Side-chain swaps in a nanobody against a cupin domain protein

Target, an (S)-ureidoglycine aminohydrolase cupin domain-containing protein from Mycobacteriales: MTHIPAPAEMEPTPIVGATILSGEPKAAGSILYSTPDGRGTVGLFSCTPGKFRFTLEAEEFTHLLAGHIVIETDAGETIDATAGDTYILPAGQSMLIDIRETITDVYLSWSDA

Starting binder, a 117-residue nanobody: EVQLVESGGGLVQTGGSLRLSCTASGSLLIFSVMGWYRQVPGTQYELVAGITRRGKTNYEDSVKGRFTISRDNAKNTLYLQMNSLKPEDTGMYYCAGSVRWMVADSWGQGTQVTVSS

Here is the predicted structure of the unmutated complex.
Amino acid sequence: MTHIPAPAEMEPTPIVGATILSGEPKAAGSILYSTPDGRGTVGLFSCTPGKFRFTLEAEEFTHLLAGHIVIETDAGETIDATAGDTYILPAGQSMLIDIRETITDVYLSWSDA
Amino acid sequence: EVQLVESGGGLVQTGGSLRLSCTASGSLLIFSVMGWYRQVPGTQYELVAGITRRGKTNYEDSVKGRFTISRDNAKNTLYLQMNSLKPEDTGMYYCAGSVRWMVADSWGQGTQVTVSS
Repeated sequence: MTHIPAPAEMEPTPIVGATILSGEPKAAGSILYSTPDGRGTVGLFSCTPGKFRFTLEAEEFTHLLAGHIVIETDAGETIDATAGDTYILPAGQSMLIDIRETITDVYLSWSDA
Repeated sequence: EVQLVESGGGLVQTGGSLRLSCTASGSLLIFSVMGWYRQVPGTQYELVAGITRRGKTNYEDSVKGRFTISRDNAKNTLYLQMNSLKPEDTGMYYCAGSVRWMVADSWGQGTQVTVSS
């Protein structure tokens, strides 16, 4: 059994390796739980406005606590989400992330063997 | 928090080889992507080589065919084999791991690589 209390702070995490297309997004996060094998992770994340692209390497469940984000995949699918929305992102696709208002979310990522 | 420590840097002549190591304090499998980055002072960090959890690799064009990224999950260690080194490969080399979205959740202190002509 694991109780995950509301965190006091998240740690700044520099964005490296993503292609930043506009803005100066500033990310922060807190890893709340990882499975012993490291294949499942639950975390909190925030990021200020900006637009960037990267390839998602694990499937990801996200519940948005605050902000506004638009996500477009190379396959042409689009998510336009605000606080209260929940979505699942598939692994293996390049994603265009457009953060329009500072987001805060809780996420679960997982990878198969 | 997983800590990363780099080693294996040094001074080497043009055409030489070095093997960089990055040892983690915990499982590498927490990271969806790991990579080696380099910086010449006063410049931005440059991705040299990356490896995903699934084993897919990518390399900067200038190092393709000369550098090889690999990992040993049992030893929690990431490697960079650097062959046919050139003076332009000189820089501080960092190991980084990303849990989510190419954000460097763990970042080492760096190891200096200097290639003399």

The target site includes aromatic strand residues (Phe45, Phe52, Phe54), acidic Glu60 and Asp105, and loops around Val16, Gly38 and Glu57. The binder meets it mainly through CDR3, the third of its recognition loops. Numbering is sequential along each chain, without antibody conventions.

All structures and binding outcomes here are computational estimates, and none has been measured. Each candidate is compared with the baseline, the best binder so far, and swaps carry forward only when the baseline changes.

Does swapping isoleucine 30 to glutamine in CDR1 weaken binding?

Prediction: No, binding looks unaffected. Ile30 only grazes the target, while Gln30 rests against target Gly38 and forms a backbone-to-backbone hydrogen bond with it. That brings no evident benefit, and the baseline stays.

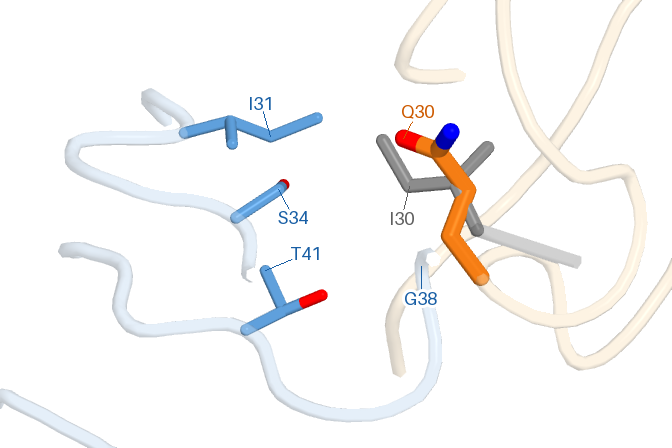
Isoleucine 30 to glutamine, with the old side chain gray, the new one orange, and target Ile31, Ser34, Gly38 and Thr41 blue. The close-ups each come from a single predicted structure, whose polar contacts are dashed; a bond that most other predictions lack is treated as absent in the text.

Does a binder with threonine 52 to serine in CDR2 and methionine 102 to phenylalanine in CDR3 bind more tightly?

Prediction: No, binding is essentially unchanged. Ser52 adds a hydrogen bond to target Glu57, and Phe102 reaches target Phe45 and Phe52 while giving up Phe54. Binder Trp107 loses target Val16. Gains and losses may cancel, and neither swap is kept.

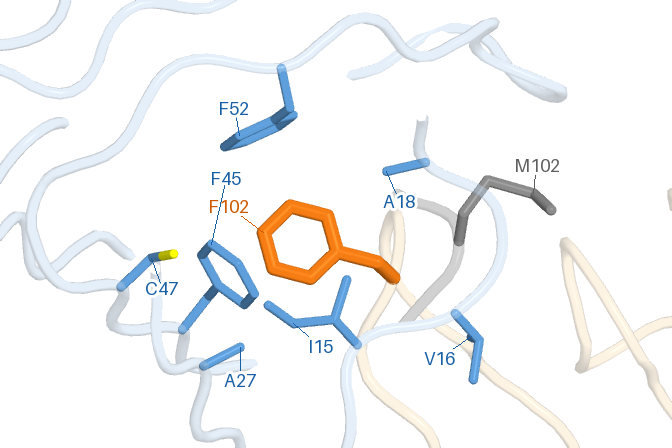
Methionine 102 to phenylalanine near target Val16, Phe45 and Phe52.

Does serine 32 to arginine in CDR1 weaken or strengthen binding?

Prediction: It strengthens binding. Ser32 hardly reaches target Glu57. Arg32 hydrogen-bonds to the target backbone at Gly38, Arg39 and Ser109, and to the Ser109 and Ser111 side chains. Its length and several hydrogen-bond donors probably let it tie these groups together. Arg32 joins the baseline.

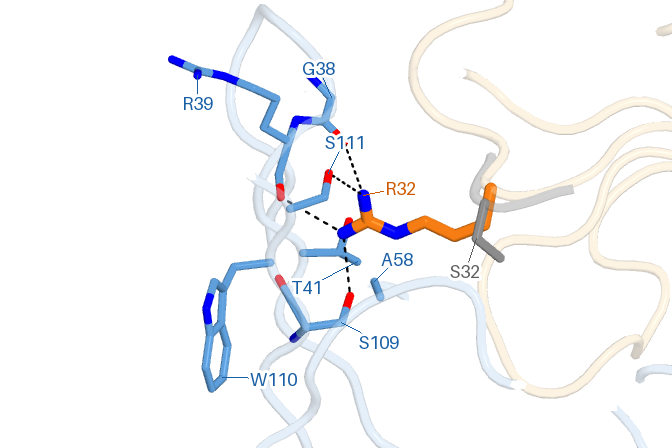
Serine 32 to arginine beside target Gly38, Arg39, Ser109 and Ser111.

Does isoleucine 30 to proline weaken binding?

Prediction: No, binding holds steady. In this baseline Ile30 lies against target Ile31 and Ser34, and proline keeps only Ser34. The lost contact seems to matter little. Ile30 stays.

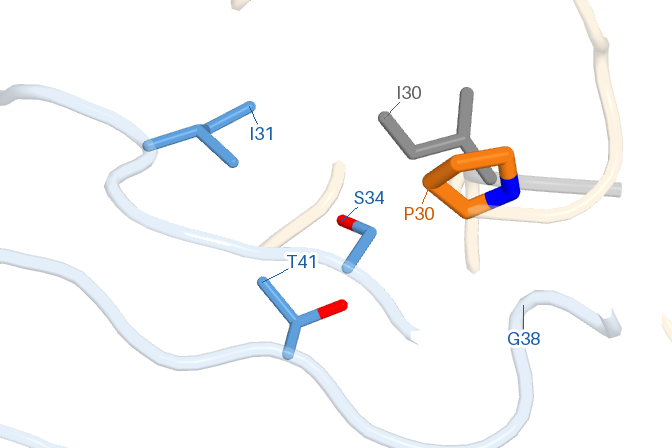
Isoleucine 30 to proline near target Ile31 and Ser34.

Does the arginine 32 to tyrosine variant bind more tightly than the baseline?

Prediction: No, binding is much weaker. The model finds no reliable arrangement for the complex, so tyrosine's contacts are unknown. A rigid ring with one hydroxyl probably cannot reproduce arginine's bonds to target Gly38, Arg39 and Ser109, and may fit poorly.

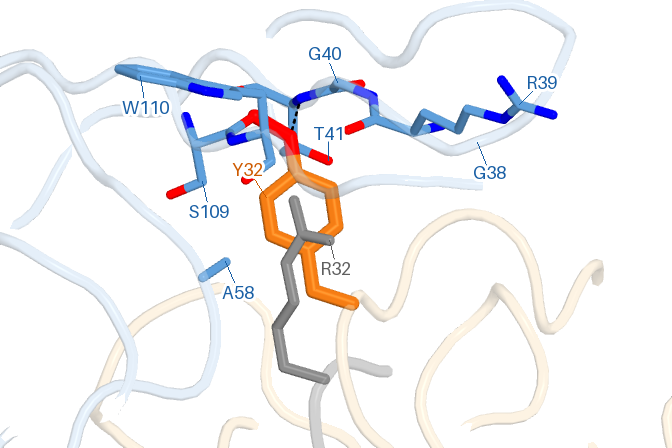
Arginine 32 to tyrosine, with target Gly38, Arg39 and Ser109.

Does aspartate 105 to arginine in the binder's CDR3 weaken or strengthen binding?

Prediction: It weakens binding sharply, leaving no dependable model of the complex. Binder Asp105 only brushes target Thr13 and Ile31, so its contacts do not explain the loss. Reversing the charge and adding length might disturb the loop itself.

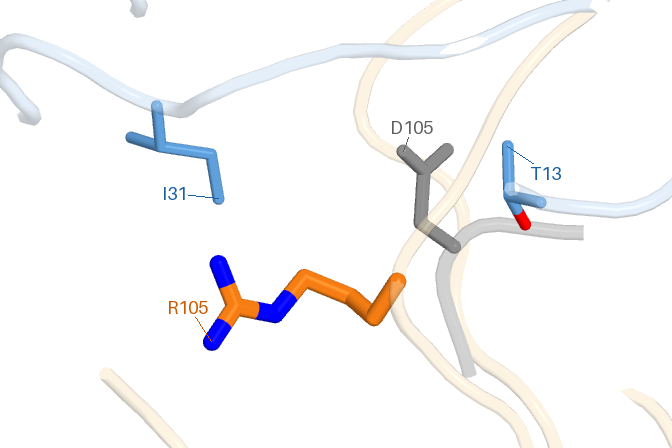
Binder aspartate 105 to arginine near target Thr13 and Ile31.

Does arginine 54 to glutamine in CDR2 weaken binding?

Prediction: No, binding looks much the same. A salt bridge with target Asp112 gives way to a hydrogen bond with the backbone of target Ala113. The charge pair appears dispensable, though the baseline retains Arg54.

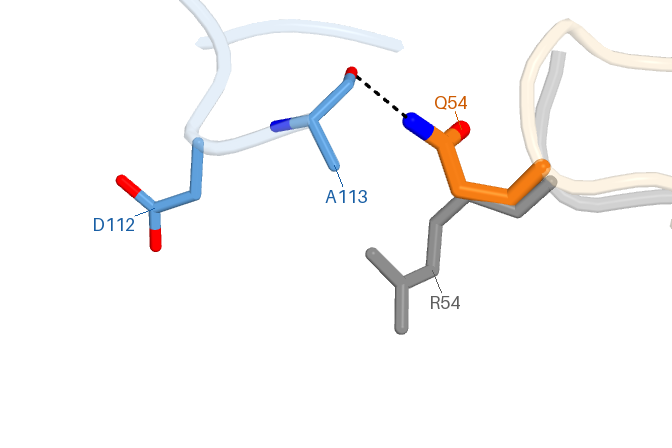
Arginine 54 to glutamine beside target Asp112 and Ala113.

Does a binder with arginine 100 to alanine in CDR3 hold the target more tightly?

Prediction: No, binding is far weaker, and the binder cannot be placed with confidence. Arg100 forms salt bridges with target Glu60 and Asp105, hydrogen-bonds to Thr62, and lies against Phe45 and Tyr107. Alanine has neither the reach nor the charge for this, which likely explains the loss.

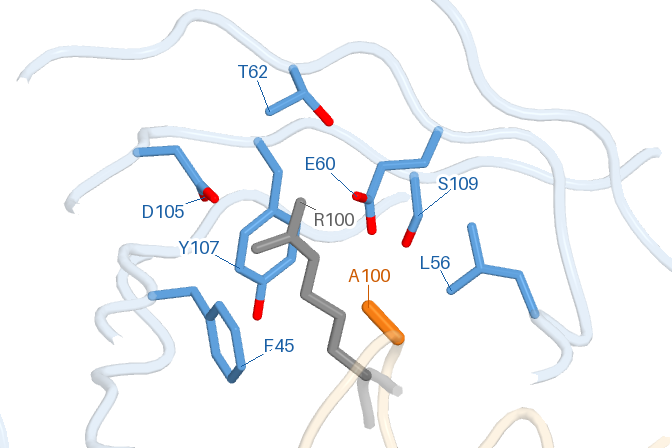
Arginine 100 to alanine, with target Phe45, Glu60, Thr62, Asp105 and Tyr107.

Does tryptophan 101 to serine in CDR3 weaken or strengthen binding?

Prediction: It strengthens binding. Trp101 sits among target Phe45, Phe52 and Phe54 and hydrogen-bonds to Glu60, whereas serine bonds to the target backbone at Thr55 and Glu57. Binder Met102 now touches all three phenylalanines, so removing the large ring may let the loop settle more comfortably. Ser101 enters the baseline.

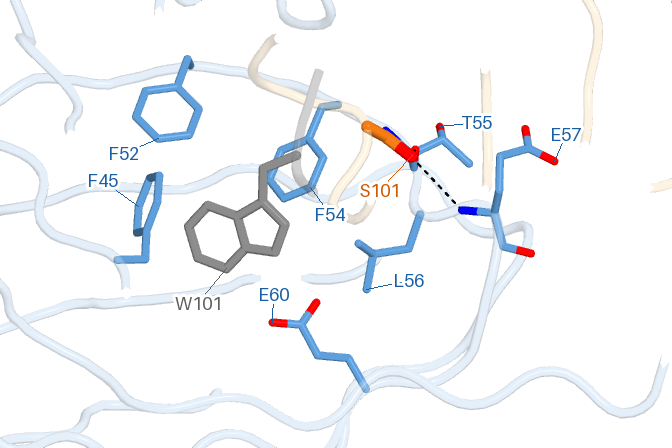
Tryptophan 101 to serine among target Phe45, Phe52, Phe54, Thr55 and Glu57.

Does arginine 32 to tryptophan weaken binding?

Prediction: Yes, greatly. Tryptophan lies against target Glu57, Ala58 and Ser111 but makes none of arginine's hydrogen bonds to Gly38, Arg39 and Ser109. As with tyrosine, aromatic bulk seems a poor match for this polar spot.

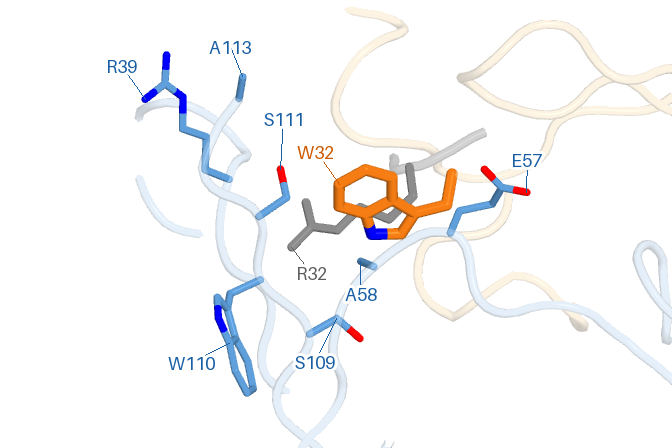
Arginine 32 to tryptophan near target Glu57, Ala58, Ser109 and Ser111.

Does a binder with phenylalanine 31 to tyrosine in CDR1 and methionine 102 to phenylalanine bind more tightly?

Prediction: Yes, it binds more tightly. Neither residue at position 31 has a lasting target contact. Phe102 keeps methionine's backbone bonds to target Val16 and Gly17 and its contacts with Phe45, Phe52 and Phe54. A ring might fill that aromatic patch better with Trp101 gone, but the contacts do not settle which swap helps. Both carry forward.

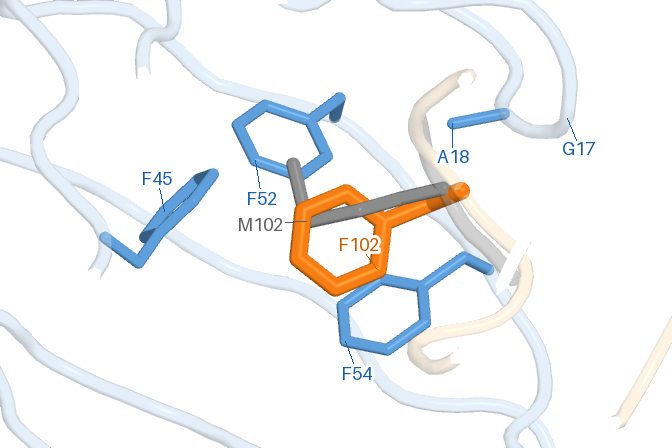
Methionine 102 to phenylalanine beside target Gly17, Phe45, Phe52 and Phe54.

Does asparagine 58 to lysine in CDR2 weaken or strengthen binding?

Prediction: Neither; it is steady. Neither side chain stays in touch with the target, so the added charge presumably has no partner there. The baseline stands.

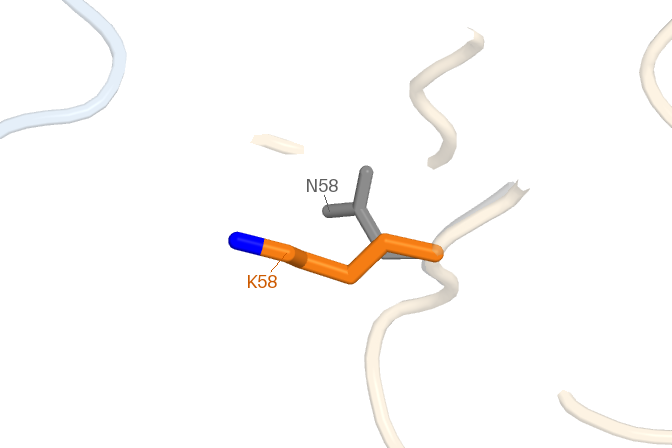
Asparagine 58 to lysine, with no target residue close enough to draw.

Do valine 33 to leucine in CDR1 and valine 103 to isoleucine in CDR3 together weaken binding?

Prediction: No, binding looks unaffected. Leu33 has a looser hold on target Glu57 than valine does. Ile103 keeps target Thr13, Ile15 and Phe45 but loses Pro14. These slightly larger nonpolar side chains seem tolerated, and neither is adopted.

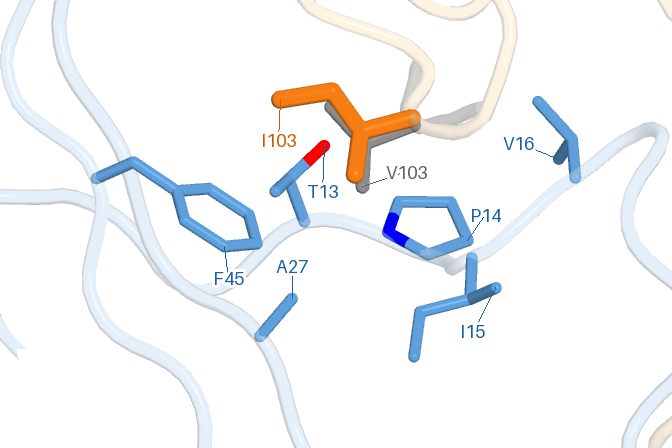
Valine 103 to isoleucine near target Thr13, Pro14, Ile15 and Phe45.

Does the arginine 53 to tyrosine variant in CDR2 bind more tightly than the baseline?

Prediction: No, binding is about the same. Arg53 hydrogen-bonds to the target backbone at Asp37 and Ala113. Tyrosine bonds to the backbone of target Glu57 instead and rests on Ser111 and Ala113, apparently an even trade. Arg53 remains.

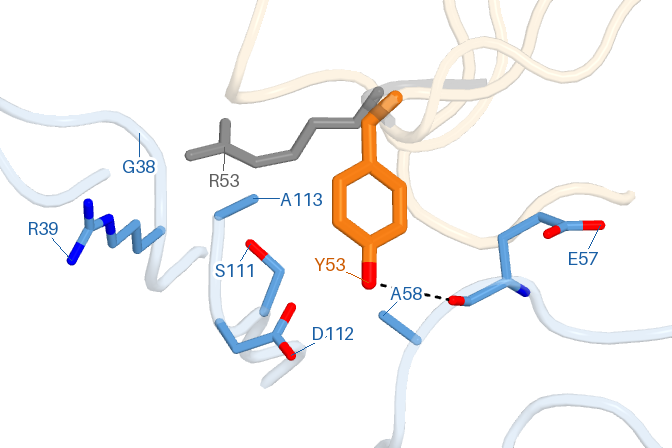
Arginine 53 to tyrosine near target Arg39, Glu57, Ser111 and Ala113.

Do arginine 32 to lysine and arginine 100 to histidine together weaken or strengthen binding?

Prediction: They weaken it severely. Lys32 touches target Ala58 and Ser111 but loses arginine's hydrogen bonds despite keeping the charge. His100 still lies against target Phe45 and Tyr107 and hydrogen-bonds to Glu60, but the salt bridges and the Thr62 bond disappear. Either swap, or both, could be responsible.

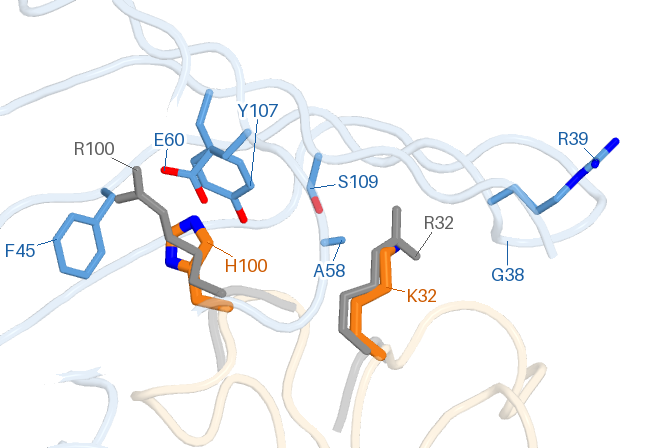
Arginine 32 to lysine and arginine 100 to histidine, with target Gly38, Ala58, Phe45, Glu60 and Tyr107.

Does phenylalanine 102 to glutamate weaken binding?

Prediction: Yes, it does. The backbone bonds to target Val16 and Gly17 survive, but of the three target phenylalanines only Phe54 stays in contact. A charged carboxylate probably suits this nonpolar patch poorly.

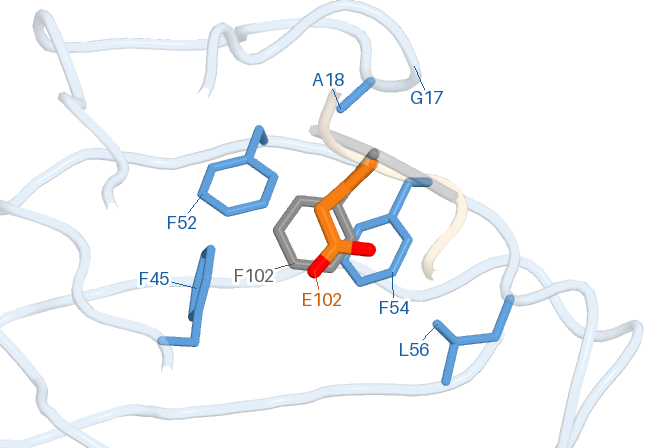
Phenylalanine 102 to glutamate beside target Phe45, Phe52 and Phe54.

Does the phenylalanine 102 to tryptophan variant bind more tightly?

Prediction: No, binding is essentially unchanged. Tryptophan keeps the backbone bonds and all three target phenylalanines, and also reaches target Ile15 and Cys47, while binder Val103 loses target Pro14. The patch seems to accept a larger ring without rewarding it. Phe102 stays.

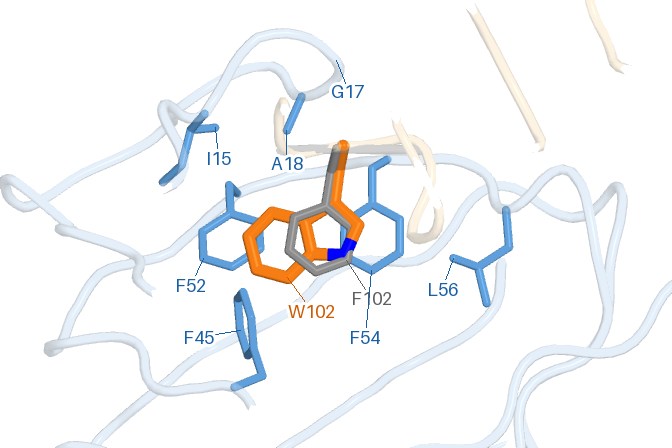
Phenylalanine 102 to tryptophan among target Ile15, Phe45, Phe52 and Phe54.

On the present baseline, does isoleucine 30 to proline weaken or strengthen binding?

Prediction: Neither; it is steady again. Proline trades isoleucine's glancing contacts for one with target Ser34, and binder Tyr31 picks up target Ile31. Position 30 appears to contribute little, and the swap is not kept.

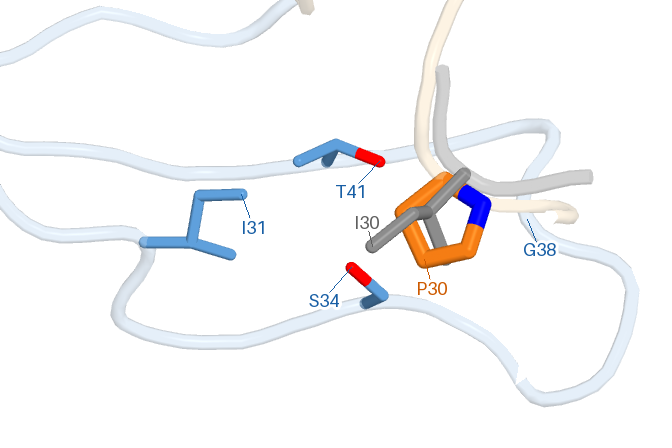
Isoleucine 30 to proline, with target Ile31, Ser34, Gly38 and Thr41.

Do arginine 54 to lysine and arginine 100 to serine together weaken binding?

Prediction: Yes, by a wide margin, and no trustworthy complex emerges. Arg54 now only skims target Asp112 and Ala113, whereas Arg100 pairs with target Glu60 and Asp105. The swaps are not separated here, but the earlier glutamine and alanine results point to position 100 as the likelier cause.

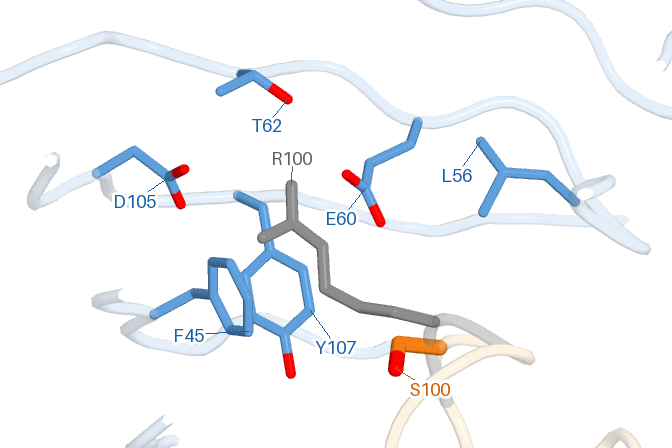
Arginine 100 to serine, with target Glu60, Thr62, Asp105 and Tyr107.

The best design overall carries Tyr31, Arg32, Ser101 and Phe102. It is predicted to bind far better than the starting binder, with moderate confidence in the modelled interface.

Final binder: EVQLVESGGGLVQTGGSLRLSCTASGSLLIYRVMGWYRQVPGTQYELVAGITRRGKTNYEDSVKGRFTISRDNAKNTLYLQMNSLKPEDTGMYYCAGSVRSFVADSWGQGTQVTVSS

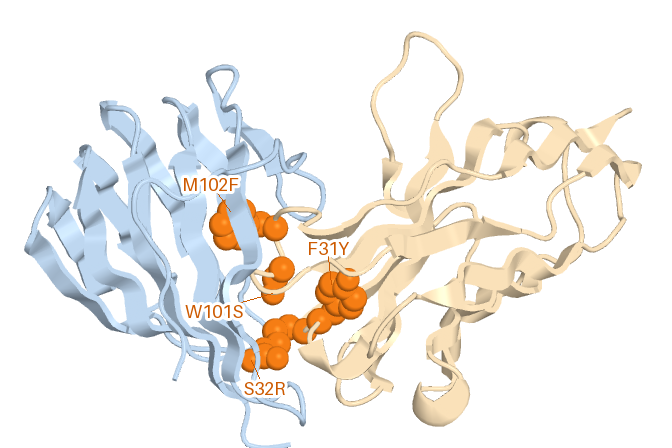
The final complex, with the target pale blue, the binder pale orange and the side chains that differ from the start as orange spheres.

Against this target, the predictions favor two arginine anchors on the binder. Arg100 meets target Glu60, Asp105 and Thr62, and Arg32 hydrogen-bonds to target Gly38, Arg39 and Ser109. Between the target's polar and aromatic patches, they favor a small serine at binder position 101 and a large nonpolar side chain at 102, where phenylalanine or tryptophan lies against target Phe45, Phe52 and Phe54. The binder backbone at 102 and 104 bonds to the target loop from Pro14 to Gly17, with nonpolar binder Val103 alongside.

Binder positions 30, 53, 54 and 58 tolerate the single swaps tried, without predicted gain. The predictions argue against aromatic rings at binder position 32, replacing Arg100, glutamate at 102 and arginine at 105.